User: The target is Mediator of RNA polymerase II transcription subunit 11: MATYSLANERLRALEDIEREIGAILQNAGTVILELSKEKSNERLLDRQAAAFTASVQHVEAELSAQIRYLTQPPCAIMDSHSRKK

The starting nanobody, numbered sequentially, is: EVQLLESGGGLVQPGGSLRLSCAASGRTDSISRMGWFRQAPGKGREFVATIRWRFGTAYYGDSVKGRFTISRDNSKNTAYLQMNSLRAEDTAVYYCAAELLTTGPSGSTVLYEYWGQGTQVTVSS

Predicted starting complex, target first:
Amino acid sequence: MATYSLANERLRALEDIEREIGAILQNAGTVILELSKEKSNERLLDRQAAAFTASVQHVEAELSAQIRYLTQPPCAIMDSHSRKK
Amino acid sequence: EVQLLESGGGLVQPGGSLRLSCAASGRTDSISRMGWFRQAPGKGREFVATIRWRFGTAYYGDSVKGRFTISRDNSKNTAYLQMNSLRAEDTAVYYCAAELLTTGPSGSTVLYEYWGQGTQVTVSS
């Protein structure tokens, strides 16, 4: 019963990560095209650079969490090096 | 088209708190993420906090983690940024931004395609 719901949620998360990676690549293309213009829109470039950085960080964090869940042994979670305040 | 209206900026003393609001209107059913960015005088635009609209998952920049909280109200299409323990270095224009799901026929995709006009936050004694 619950197995369907958990698998479905994981699949949705992976699909969102994939979609976001695609959007990051398209954003990079848009920035490159804007930089090739005679008169580049500096405000657009500034906004898109900040957006690119934020999205890459989000994808890295979420993808790492998915990979760590699949490969991390339980005892590694108790490593004092990853302690929180 | 999505329109973003920011509010809640102002002058506050160090250690104080402010709450920013960003109300979205228009095609709000396509919003994927909403977020806050800031720009201090003479500096580039900096990521502050974002929230995934569907899941409610929040992400924070290192300089504000633990002090700022982003939240959302789907029924009002509004994102909030609660800023606590404000410091002088938090002085900036804060911009709300929204990213839509890329489902259109154009294929043109811009991360955080829609931006508000900005609201000034000044932290000064």

Model: Every structure and effect on binding here comes from computation, not experiment.

User: What happens to binding if we go with p.Thr50Ile in the binder's CDR2?

Model: The starting design has no reliable pose, so none of its residues has assignable contacts. Predicted binding weakens with isoleucine, and placement stays uncertain.

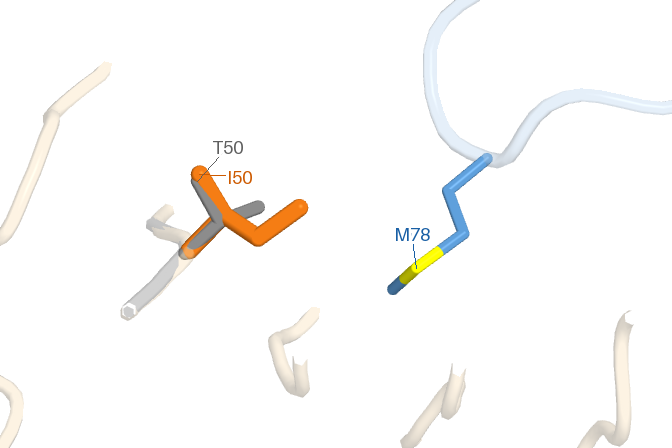
The p.Thr50Ile site near target Met78, with the old binder overlaid on the new pose, old side chain gray, new orange and target residues blue. These views use one predicted model apiece and draw its polar contacts as dashes; only those that persist from model to model count as bonds in the text.

User: Should p.Arg52Leu, in CDR2, go into affinity maturation?

Model: No; it is predicted to undermine binding. Leucine removes a positive charge, but without a credible pose the cause is unclear.

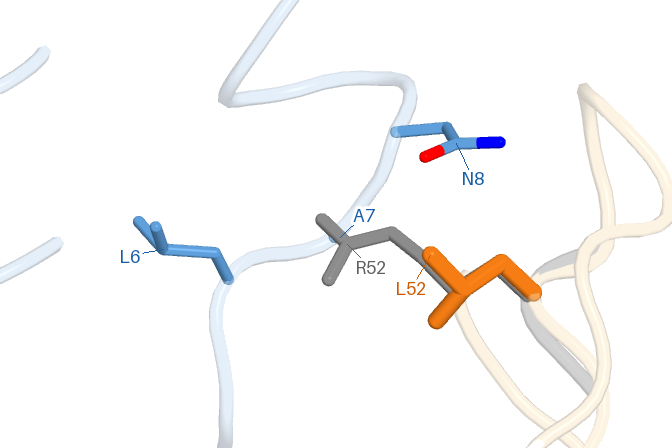
The p.Arg52Leu site with target Leu6, Ala7 and Asn8.

User: Should I expect p.Ser108Tyr with p.Tyr112Asp, both in CDR3, to leave binding intact or change it?

Model: Change it for the worse, the prediction says. The binder remains unplaced, and neither replacement can be singled out.

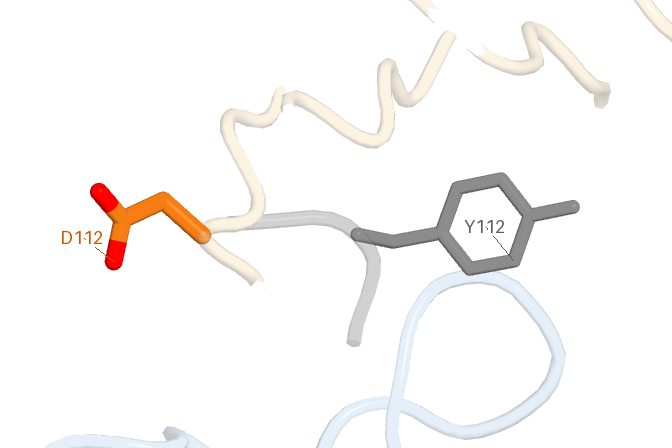
The p.Tyr112Asp site, with no target residue close enough to draw.

User: If we introduce p.Leu101Val and p.Tyr112Ser in CDR3, should the binder improve?

Model: No, expect a decline. Both side chains shrink, but no dependable pose emerges to explain it.

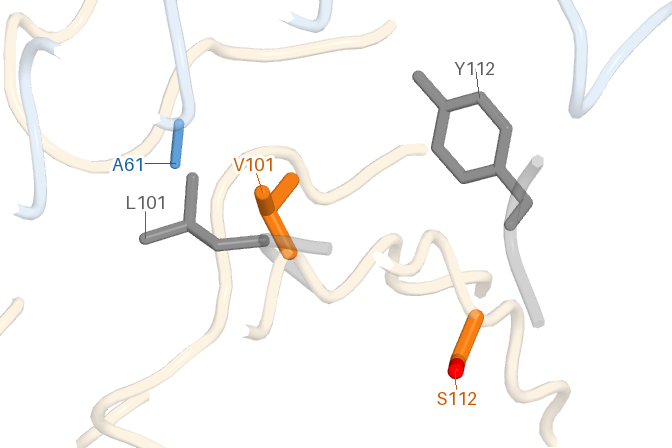
The p.Leu101Val and p.Tyr112Ser sites with target Ala61.

User: What happens with p.Arg33Gln in CDR1 plus p.Leu111Ile in CDR3?

Model: Predicted binding gets weaker. A charge goes and a branch moves, with the docking still unresolved.

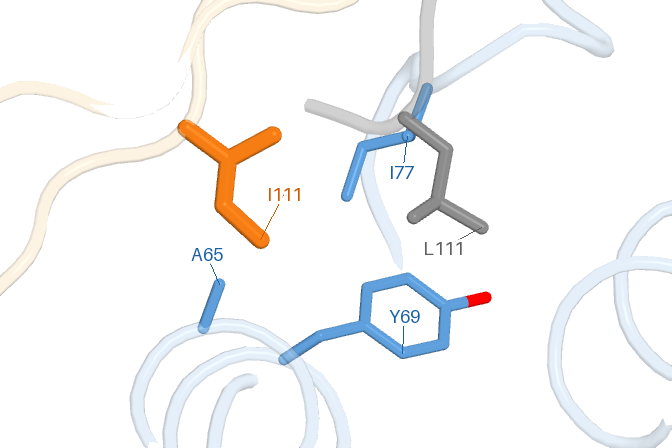
The p.Leu111Ile site with target Ala65, Tyr69 and Ile77.

User: Do p.Thr109Leu and p.Leu111Tyr, in CDR3, belong in affinity maturation?

Model: No; they seem to hurt modelled binding. The bulkier loop finds no convincing position on the target.

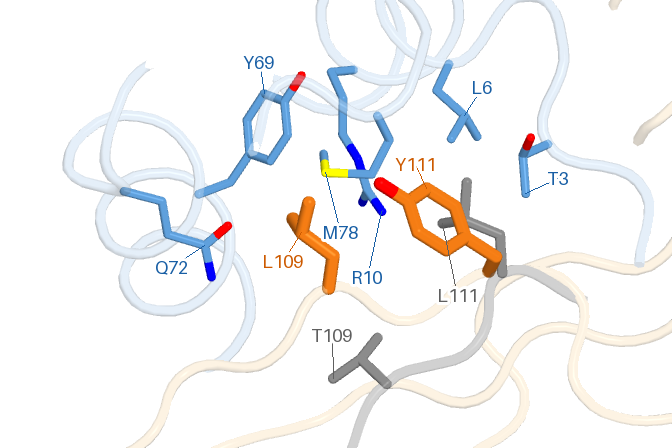
The p.Thr109Leu and p.Leu111Tyr sites with target residues including Leu6, Arg10 and Tyr69.

User: Would p.Arg33Glu, p.Phe55Asn in CDR2 and p.Leu111Ala leave binding intact?

Model: They change predicted binding for the worse. The set reverses a charge and strips hydrophobic surface, but gives no trustworthy contacts to interpret.

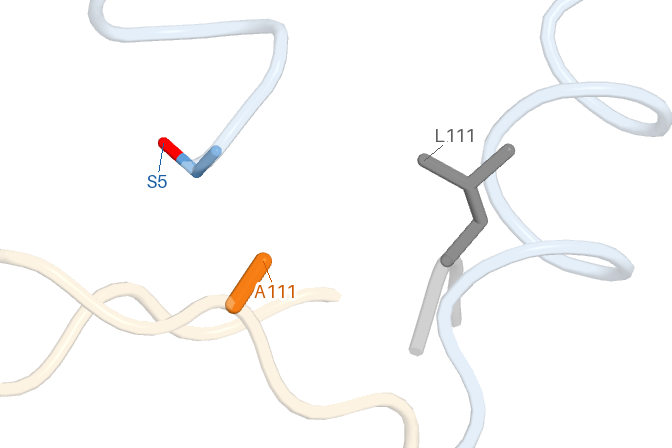
The p.Leu111Ala site with target Ser5.

User: Should we expect improvement from p.Thr50Val, p.Phe55Tyr and p.Leu111Ala?

Model: No, a decline is predicted, again without a settled pose. The starting design remains the running best.

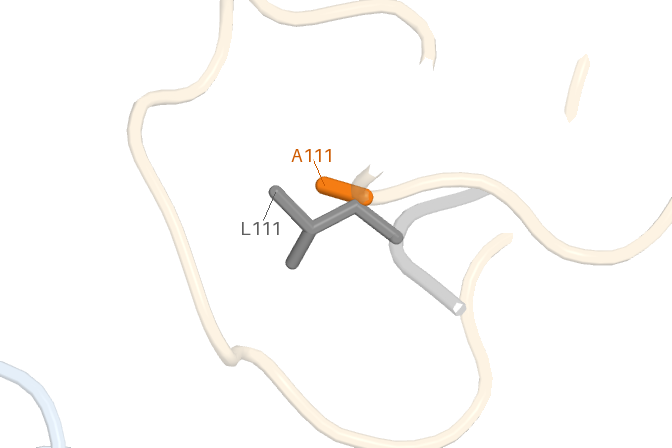
The p.Leu111Ala site, with no target residue within drawing range.

User: What happens if we combine p.Ser32Asn in CDR1, p.Tyr59Phe in CDR2 and p.Thr109Pro in CDR3?

Model: Predicted binding improves greatly, and a well-defined pose appears. Binder Phe59 rests against target Gln57, His58 and Ala61, Pro109 meets target Ala23, and Asn32 makes no consistent contact. Losing the hydroxyl may let the ring sit more easily against the helix, and proline may stiffen CDR3, though no replacement is tested alone. All three carry forward as the running best.

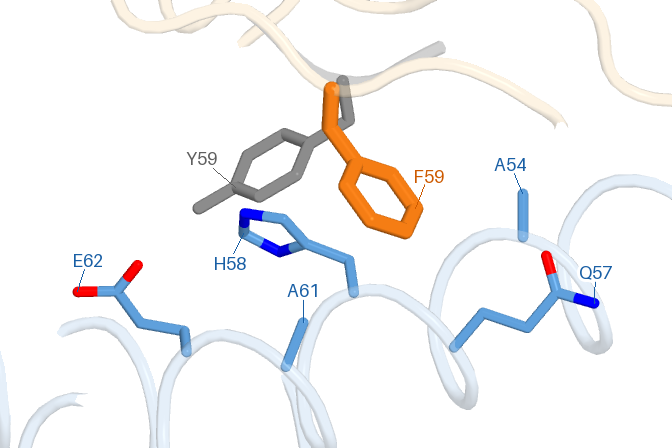
The p.Tyr59Phe site with target Ala54, Gln57, His58, Ala61 and Glu62.

User: Should p.Arg33Gln, p.Arg52Lys and p.Arg54His go into affinity maturation?

Model: Binder Arg33 and Arg52 both form salt bridges with target Glu20, and Arg33 hydrogen-bonds to target Ser55. Arg54, in CDR2, has no lasting partner. The set should stay out: predicted binding falls sharply and the pose becomes unreliable. Disrupted salt bridges are a plausible cause, since glutamine is neutral and lysine lacks arginine's broad hydrogen-bonding head.

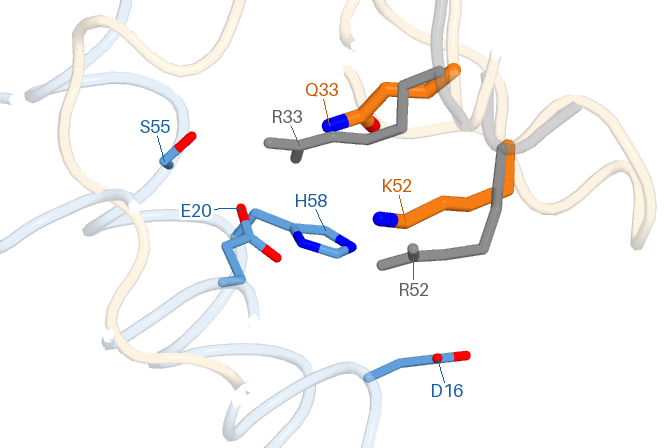
The p.Arg33Gln and p.Arg52Lys sites, overlaid on the earlier pose, with target Asp16, Glu20, Ser55 and His58.

User: Should I expect p.Ser108Tyr alone to change binding?

Model: Binder Ser108 only grazes target Gln26. The replacement changes predicted binding greatly for the better. Tyr108 lies against target Arg19, Gly22 and Ala23, and its backbone hydrogen-bonds to Gln26. The backbones of binder Ser106 and Pro109 now bond to Gln26 too, and Ser106 presses against it. Small glycine and alanine probably leave room for a flat ring that seats the loop. This becomes the running best, although the same replacement fared worse earlier, paired with p.Tyr112Asp in the starting design.

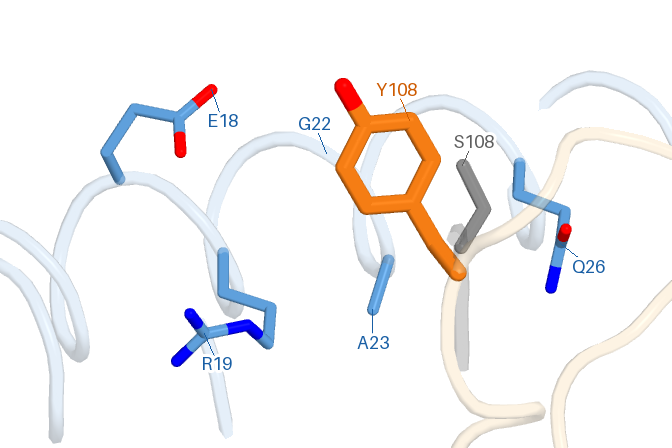
The p.Ser108Tyr site with target Glu18, Arg19, Gly22, Ala23 and Gln26.

User: If we introduce p.Arg54Asp and p.Leu101Val, should the binder improve?

Model: Neither original residue touches the target consistently. No meaningful change is expected. The new residues make no stable contact either, which may explain why even a charge reversal is tolerated. The running best stands.

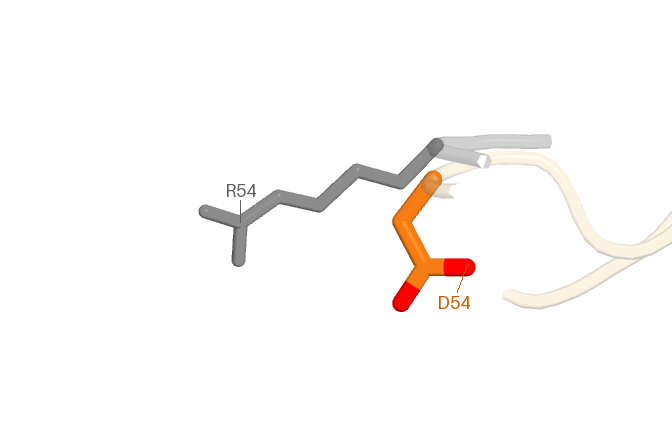
The p.Arg54Asp site, with no target residue near enough to show.

User: What happens with p.Gly107Thr and p.Leu111Val in CDR3?

Model: Binder Gly107 brushes target Gln26, while Leu111 nestles among target Ala23, Ile24, Asn27, Ala51 and Ser55. Predicted binding gets much weaker, and the pose is no longer dependable. Valine may be too short to fill that hollow, or threonine may prevent a turn that glycine allows.

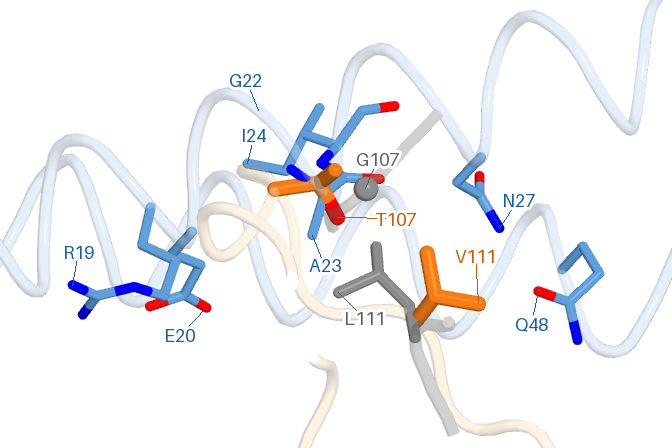
The p.Gly107Thr and p.Leu111Val sites, overlaid on the earlier pose, with target residues including Ala23, Ile24 and Asn27.

User: Should p.Arg33His, p.Phe59Thr and p.Pro109Leu go into affinity maturation?

Model: Binder Arg33 holds target Glu20 and Ser55, Phe59 covers target Gln57, His58 and Ala61, and the Pro109 backbone bonds to target Gln26. The answer is no; modelled binding suffers badly and no clear pose survives. Losing the salt bridge, the aromatic packing or the loop's rigidity could each contribute.

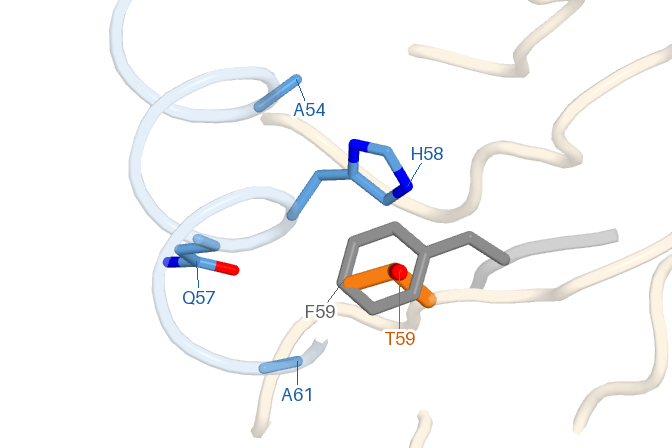
The p.Phe59Thr site with target Ala54, Gln57, His58 and Ala61.

User: Would p.Asp29Phe in CDR1, with p.Arg54Asp, leave binding intact or change it?

Model: Neither original residue has a regular target partner. The pair changes predicted binding for the better and joins the running best. Phe29 and Asp54 make no persistent contact either, so contacts do not explain the gain. The earlier neutral result with p.Arg54Asp hints at Phe29, but that trial also carried p.Leu101Val.

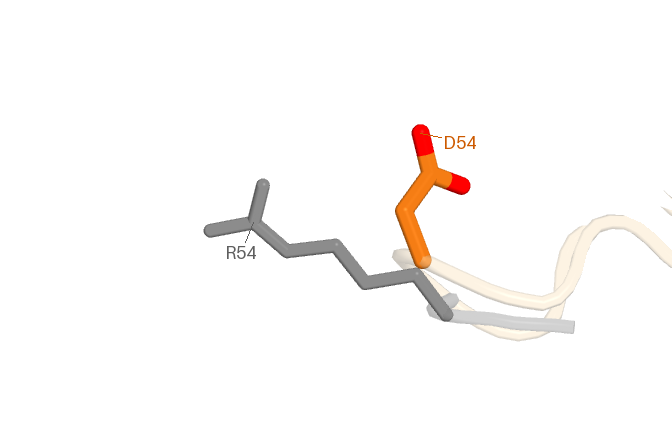
The p.Arg54Asp site, with no target residue close enough to include.

User: If we introduce p.Tyr108Trp, should we expect improvement?

Model: Binder Tyr108 covers target Arg19, Gly22 and Ala23, with a backbone bond to Gln26. Expect no meaningful change. Tryptophan keeps those interactions and also leans on Gln26. Binder Pro109 gains contact with Ala23, while Pro105 loses its contact with Gln26. The patch apparently accepts either ring, and the running best keeps tyrosine.

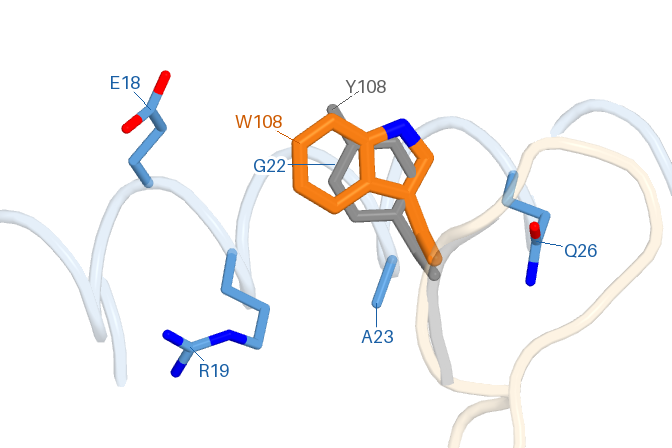
The p.Tyr108Trp site with target Glu18, Arg19, Gly22, Ala23 and Gln26.

User: What happens with p.Arg52Tyr plus p.Ser106Asp in CDR3?

Model: In the running best, binder Arg52 forms a salt bridge with target Asp16, and Ser106 touches target Gln26 and bonds to it through the backbone. Predicted binding drops steeply. The pose shifts, bringing Tyr52 against target Asn27 and leaving Asp106 without a steady partner. Binder Pro105 and Gly107 let go of Gln26, and Pro109 leaves target Arg19. The lost salt bridge, the new charge in the loop, or both may be responsible.

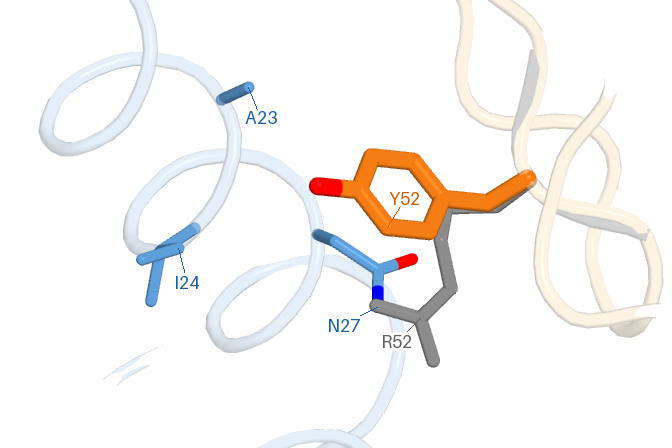
The p.Arg52Tyr site, with the old binder overlaid on the new pose, and target Ala23, Ile24 and Asn27.

User: Which design is best overall?

Model: The one carrying p.Asp29Phe, p.Ser32Asn, p.Arg54Asp, p.Tyr59Phe, p.Ser108Tyr and p.Thr109Pro. It has a confidently modelled interface and far better predicted binding than the start: EVQLLESGGGLVQPGGSLRLSCAASGRTFSINRMGWFRQAPGKGREFVATIRWDFGTAFYGDSVKGRFTISRDNSKNTAYLQMNSLRAEDTAVYYCAAELLTTGPSGYPVLYEYWGQGTQVTVSS

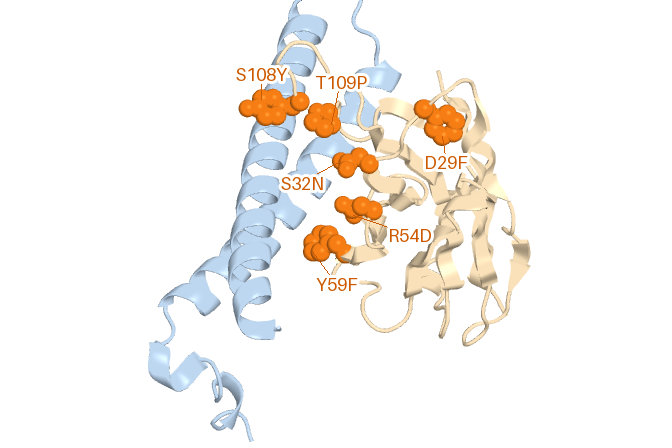
The final complex, target pale blue and binder pale orange, with side chains that differ from the start as orange spheres.

User: What does this target want from a binder?

Model: The predictions favor a binder that spans two helical stretches, target Asp16 to Asn27 and Arg47 to Ala61. Arginines at binder positions 33 and 52 suit the acidic target Glu20 and Asp16. An aromatic ring at 108 covers target Arg19, Gly22 and Ala23, the clearest gain from a single replacement. Around it, the backbone from Ser106 to Pro109 hydrogen-bonds to target Gln26.

Hydrophobic side chains supply much of the rest. Binder Leu111 fits between the helices, and Phe59 lies by target His58 and Ala61. Binder Tyr112 and framework Phe37 and Phe47 cover the patch of target Ala50, Ala51 and Ala54, flanked by binder Arg45 and Trp115.

The predictions discourage replacing Arg33 or Arg52, shrinking Phe59 or Leu111, and disturbing Ser106, Gly107 or Pro109, although most of that evidence comes from combined replacements.